# Editing a minibinder against a putative gamma-glutamylcyclotransferase

The target is a putative gamma-glutamylcyclotransferase from Agaricales, possibly one domain of it: MHAPRPTARASYLLPPASMSSAFFYGTLMHPRILTRVIGSAGAHLRIAPAVLLGYTRHKVRYADYPGIIPNTDDDDETCSVRGTLVTGLTPRDVQFLDTFEGSEYKRQKVAVHVLAAAVALSDYTMPAAAPAPLPARAALPAPGEAETYVYIDRGGLLPDVWDFAEFVAENAWKWYDSHPDEDDGIAEVERRRAAGTTAVI

The starting design is a 75-residue minibinder: SFEGLSPEEREEALKKRNKKHQRNKFLLLQMFGSNRELRETYEAGEAGEVSEEQVKKAEEANKEFVAKIEKLLEQ

The binder's first helix supplies most of the interface. Its early turns meet a target loop running from Arg61 to Tyr65, along with Glu104 and Asp153. Its middle lies against a largely hydrophobic patch formed by the target's Val37, Phe96, Phe100 and Trp175. The second helix makes sparser contacts near the target's Gln95 and Arg193.

All structures and binding changes here are computational predictions, not experimental observations. Each trial makes one edit to the binder and is compared with the baseline, the best design so far.

## The rim and outer surface

Trial 1 changes leucine 72 to isoleucine, and predicted binding is unchanged. In the second helix, Leu72 hydrogen-bonds through its backbone to the target's Arg193, whereas Ile72 rests against the target's Val189. Either hydrophobic side chain seems acceptable here, and the baseline keeps leucine.

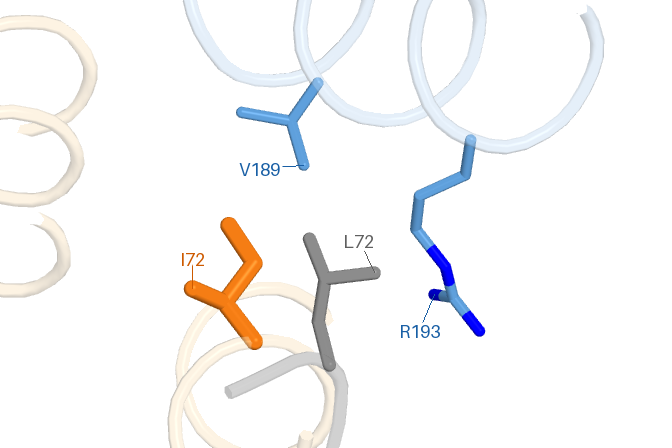
Binder leucine 72 to isoleucine near target Val189 and Arg193, with the old side chain gray, the new one orange and target residues blue. Each close-up shows one of several predicted models, with close polar atoms joined by dashes; only those that persist from model to model count as bonds in the text.

Trial 2, arginine 39 to glutamine, also leaves predicted binding unchanged. This first-helix arginine forms a salt bridge with the target's Asp93, hydrogen-bonds to its Ile38 backbone and touches its Gly39, Ser40 and Arg92. Glutamine keeps only Arg92 as a partner, adding a hydrogen bond to it, and the binder shifts. A neutral amide beside a positive target residue may offset the lost salt bridge. Arginine stays.

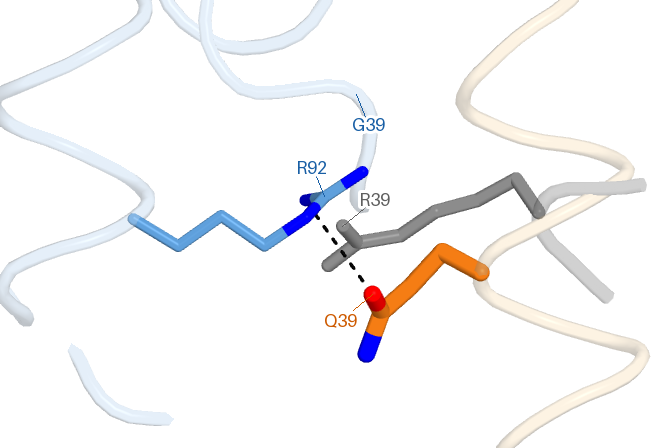
Binder arginine 39 to glutamine near target Gly39 and Arg92, with the old binder overlaid on the new pose.

Valine 55 to alanine, in trial 3, makes no difference to predicted binding. Val55, in the second helix, has no stable target contact, and alanine only grazes the target's Tyr12. The binder repositions, gaining contacts at its Glu46 and Phe65 while its Phe32 leaves the target's Thr99. With no net benefit, the edit is dropped.

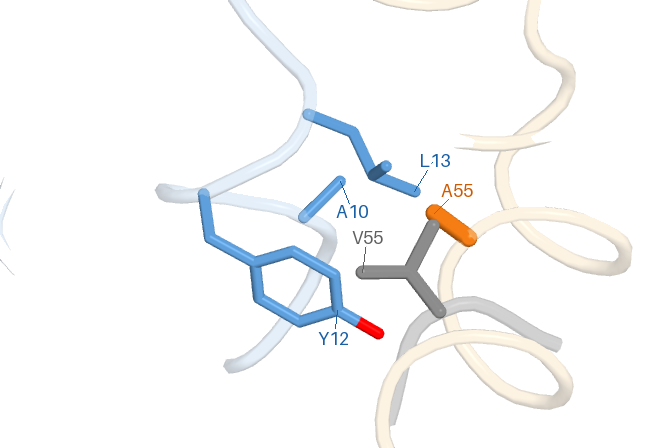
Binder valine 55 to alanine, with target Ala10, Tyr12 and Leu13.

Trial 4 takes lysine 19 to glutamate, and predicted binding holds level. Both side chains merely brush the target's Tyr62 from the first helix. Although the binder shifts, the charge at this position appears to matter little, so lysine remains.

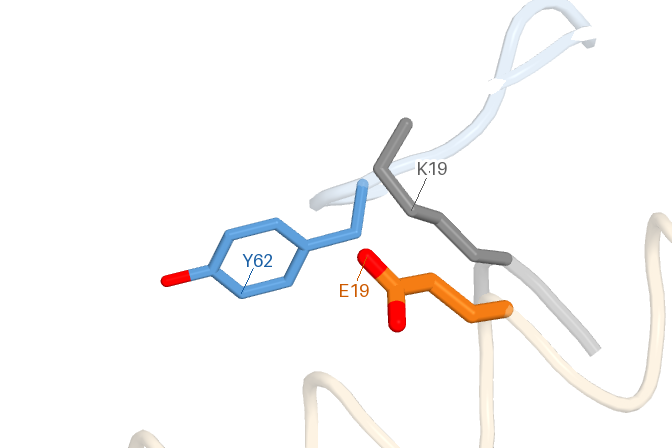
Binder lysine 19 to glutamate beside target Tyr62.

In trial 5, lysine 20 to glutamate has no effect on predicted binding. Neither residue makes lasting contact with the target, which probably leaves the reversed charge with little to attract or repel. The baseline is kept.

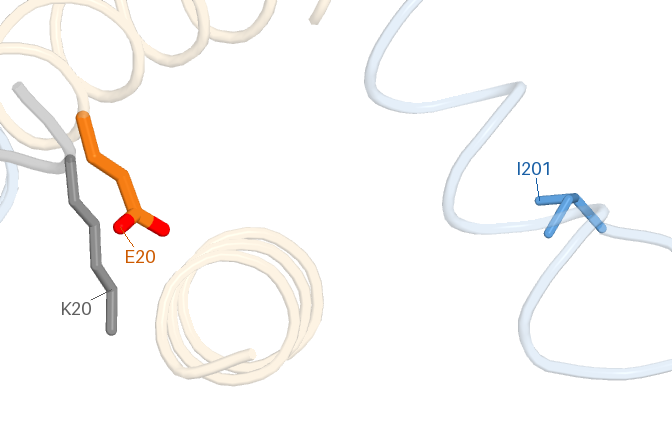
Binder lysine 20 to glutamate, with target Ile201.

Trial 6 turns glutamate 74 to glutamine, and predicted binding stays about the same. The binder moves, but this position at the end of the second helix engages the target neither with its charge nor without it. The edit is set aside.

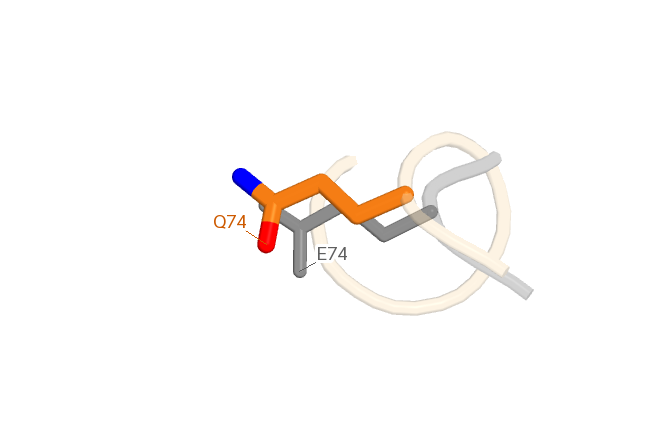
Binder glutamate 74 to glutamine, with no target residue near enough to show.

With glutamine 75 to lysine, trial 7, predicted binding is again unchanged. The terminal glutamine lightly touches the target's Arg193, while lysine has no persistent partner. The binder's His21 also loses its hydrogen bond to the target's Glu104, at no evident cost. Glutamine is retained.

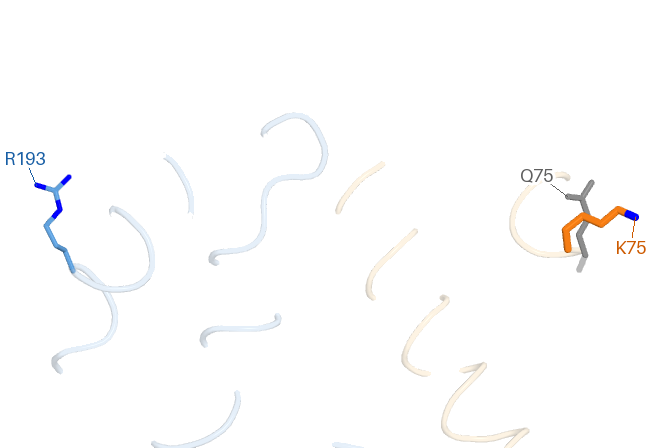
Binder glutamine 75 to lysine near target Arg193.

## The middle of the first helix

Trial 8 changes methionine 31 to valine, and predicted binding is improved. Met31 lies against the target's Ile186, and valine touches both Ile186 and Gly185. Glycine has no side chain, so a compact neighbor may fit this stretch of target helix more closely than a long, flexible methionine.

The effects spread. The binder's Phe32 gains the target's Phe100, and the binder's Phe65 gains Phe96. Binder Lys25 exchanges its hydrogen bond to the target's Glu101 backbone for a salt bridge with that residue, while binder Leu29 loses the target's Val37. The added aromatic packing may contribute to the gain. Val31 enters the baseline.

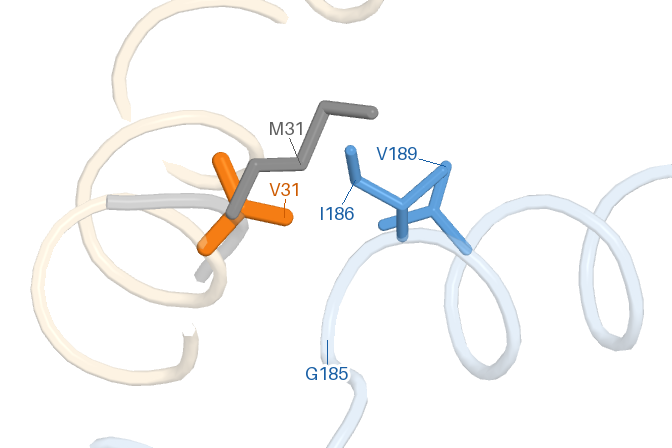
Binder methionine 31 to valine, with target Gly185, Ile186 and Val189.

Phenylalanine 26 to asparagine, in trial 9, leaves predicted binding unchanged. The phenyl ring lies against the target's Lys174 and Trp175. Asparagine gives up both, but touches the target's His179 and Val200 and hydrogen-bonds to the Val200 backbone. These new partners may make up for the lost aromatic packing. Phe26 stays.

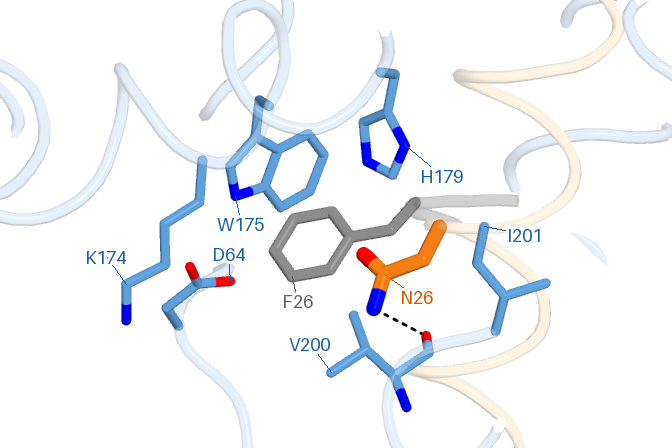
Binder phenylalanine 26 to asparagine, with target Lys174, Trp175, His179 and Val200.

Trial 10 swaps glutamine 22 to lysine, and predicted binding is reduced. Gln22 hydrogen-bonds to both the side chain and backbone of the target's Asp64, and nestles against its Tyr65 and Trp175. Lysine touches only the target's Ala63 and Tyr65, forming no salt bridge with Asp64 despite the opposite charge. An amide, which can both donate and accept hydrogen bonds, seems better matched to this loop. The edit is rejected.

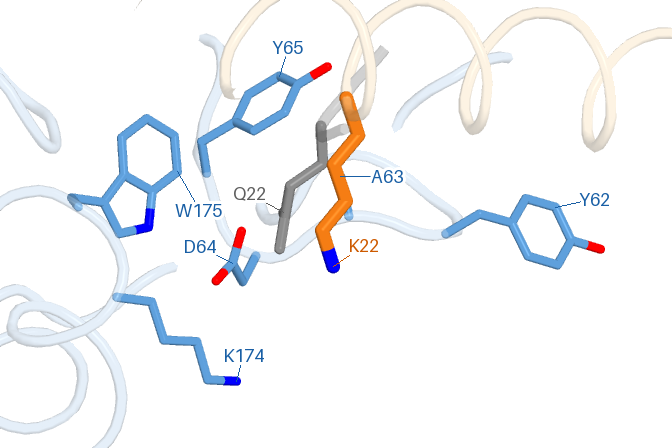
Binder glutamine 22 to lysine, with target Ala63, Asp64, Tyr65 and Trp175.

Trial 11 tries phenylalanine 26 to glutamine, which gives weaker predicted binding. Glutamine still touches the target's Trp175 but loses Lys174, and it finds none of the substitute partners that asparagine does. The binder's Val31 and Phe32 also lose the target's Ile186 and Phe100, respectively. The likely cost is packing given up with too little in return, and the baseline stands.

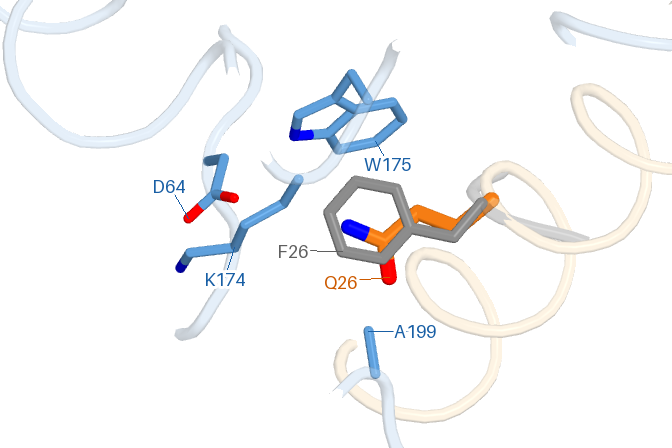
Binder phenylalanine 26 to glutamine, with target Asp64, Lys174 and Trp175.

In trial 12, phenylalanine 26 to tryptophan reduces predicted binding. The larger ring keeps the target's Lys174 and Trp175, so its own contacts do not explain the result. Elsewhere, the binder's Leu14 and Val31 lose the target's Gly156 and Gly185, respectively, suggesting that the bulk disturbs how the helix sits. Phenylalanine is kept.

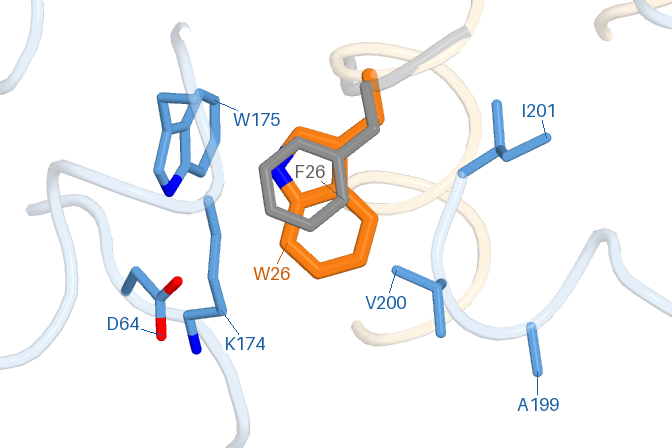
Binder phenylalanine 26 to tryptophan, with target Lys174, Trp175 and Val200.

Trial 13 shortens leucine 28 to valine, and predicted binding is weaker. Both residues touch the target's Thr99 and Phe100, but the binder shifts, and its Leu14, Leu27 and Val31 lose the target's Gly156, Val189 and Gly185, respectively. Valine may have to pull the helix out of place to reach the same surface. Leu28 remains.

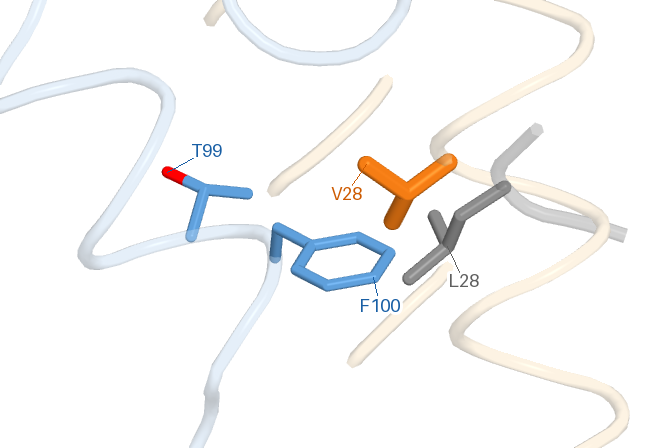
Binder leucine 28 to valine against target Thr99 and Phe100.

## The polar face around the target's Glu104

Predicted binding falls in trial 14, with histidine 21 to tryptophan. Each ring rests on the target's Glu104, so the larger one gains no partner. The binder's Lys25 trades its salt bridge with the target's Glu101 for a backbone hydrogen bond, and binder Val31 loses the target's Ile186. A small polar ring may suit this acidic spot better, and histidine stays.

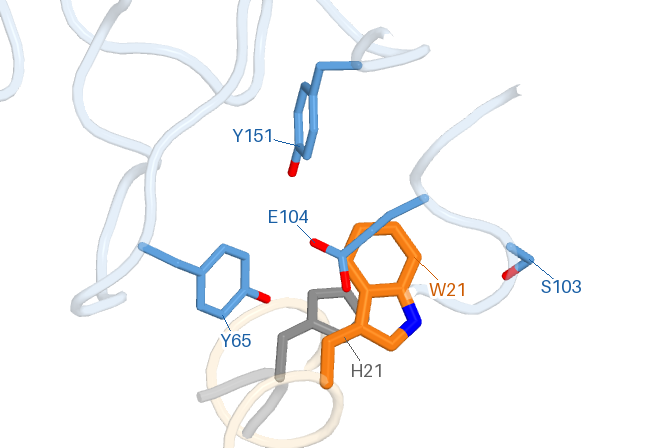
Binder histidine 21 to tryptophan, with target Tyr65, Ser103, Glu104 and Tyr151.

Trial 15 changes asparagine 18 to arginine, and predicted binding is reduced. Asn18 hydrogen-bonds to the backbone of the target's Arg61. Arginine keeps that bond, touches the target's Val60, Tyr62 and Ala63, forms a salt bridge with its Glu104 and hydrogen-bonds to its Tyr151. However, the binder's Arg17 loses its salt bridge with the target's Asp153, and binder Leu14 and Phe32 lose some packing. A richer set of local contacts can apparently cost more than it brings. Asparagine is retained.

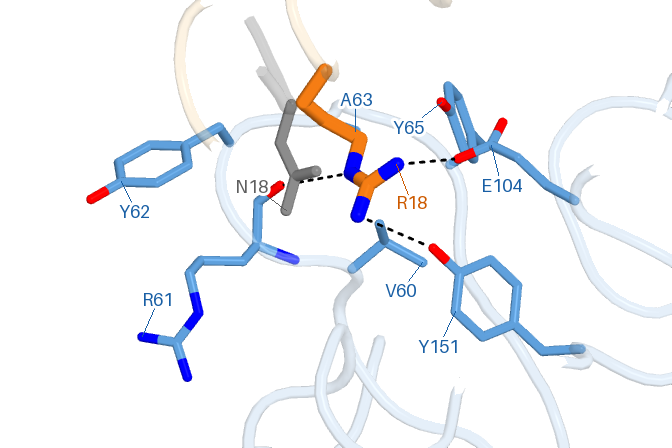
Binder asparagine 18 to arginine, with target Val60, Arg61, Tyr62, Ala63, Glu104 and Tyr151.

## Toward the ends of the first helix

Trial 16, threonine 41 to isoleucine, makes predicted binding stronger. Neither side chain holds a stable contact with the target, so direct contacts cannot account for the gain. The binder settles differently: its Leu29 regains the target's Val37, its Arg36 meets the target's Gly39, and its Lys25 returns from the salt bridge with the target's Glu101 to a backbone hydrogen bond. Binder Leu27 and Leu28 lose the target's Val189 and Phe100, respectively.

Isoleucine is more hydrophobic than threonine and generally more at home in a helix, so it may act through the binder's own structure. Ile41 joins Val31 in the baseline.

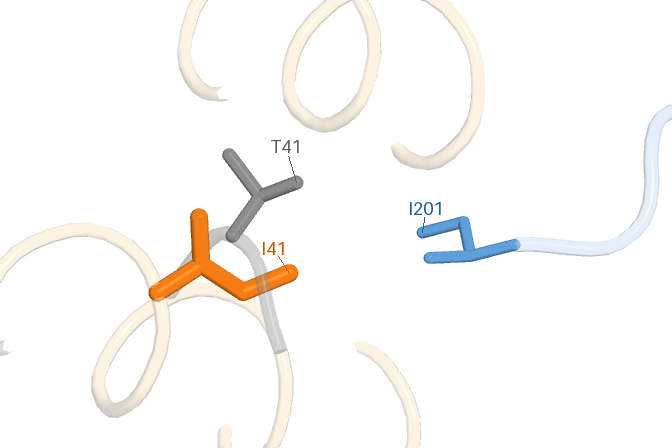
Binder threonine 41 to isoleucine, with target Ile201 and the old binder overlaid on the new pose.

Trial 17 converts glutamate 11 to methionine, with no change in predicted binding. Glu11 forms a salt bridge with the target's Arg61 and both touches and hydrogen-bonds to its Tyr62. Methionine lies against the same residues without the polar bonds, and the binder shifts. Nonpolar packing seems an even trade here, so glutamate stays.

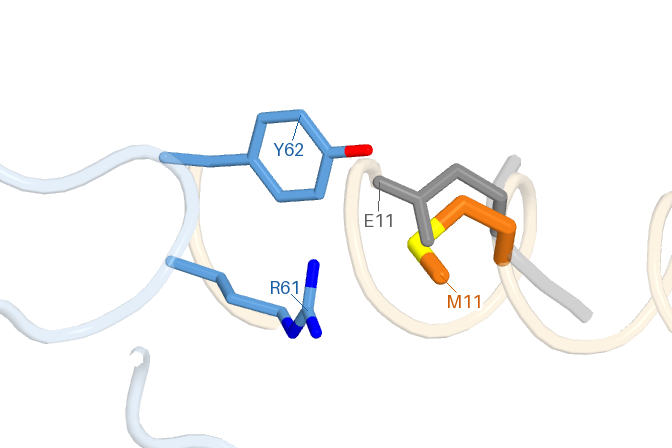
Binder glutamate 11 to methionine near target Arg61 and Tyr62, with the old binder overlaid on the new pose.

## What this target wants

The best design carries methionine 31 to valine and threonine 41 to isoleucine. Its predicted binding is far stronger than that of the starting design, and its interface is modelled with confidence: SFEGLSPEEREEALKKRNKKHQRNKFLLLQVFGSNRELREIYEAGEAGEVSEEQVKKAEEANKEFVAKIEKLLEQ

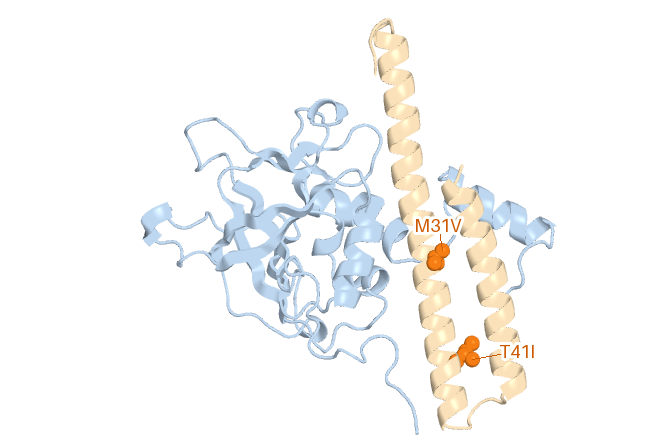
The final complex, with the target pale blue, the binder pale orange and side chains that differ from the start as orange spheres.

The predictions favor a helix with a polar stretch followed by a hydrophobic one. In the polar stretch, they favor the binder's Asn18 at the target's Arg61 backbone, His21 at Glu104 and Gln22 at Asp64. Binder Arg17 pairs with the target's Asp153, and binder Lys25 reaches its Glu104 and aromatic patch, though neither is edited here.

In the hydrophobic stretch, the binder's Phe26, Leu28, Leu29 and Phe32 cover the target's Val37, Phe96, Thr99, Phe100 and Trp175. Position 28 does better with leucine than valine, and position 26 accepts phenylalanine or asparagine. Leu29 and Phe32 are untested. Valine at 31 and isoleucine at 41 are favored even though neither holds a steady target contact in the final model, so their value may lie in how the helix sits.

The predictions argue against arginine at binder position 18, lysine at 22, tryptophan at 21 or 26, and glutamine at 26, while the charge edits at the periphery bring no gain. They favor side chains that keep the whole helix well seated over those that simply add bulk or local contacts.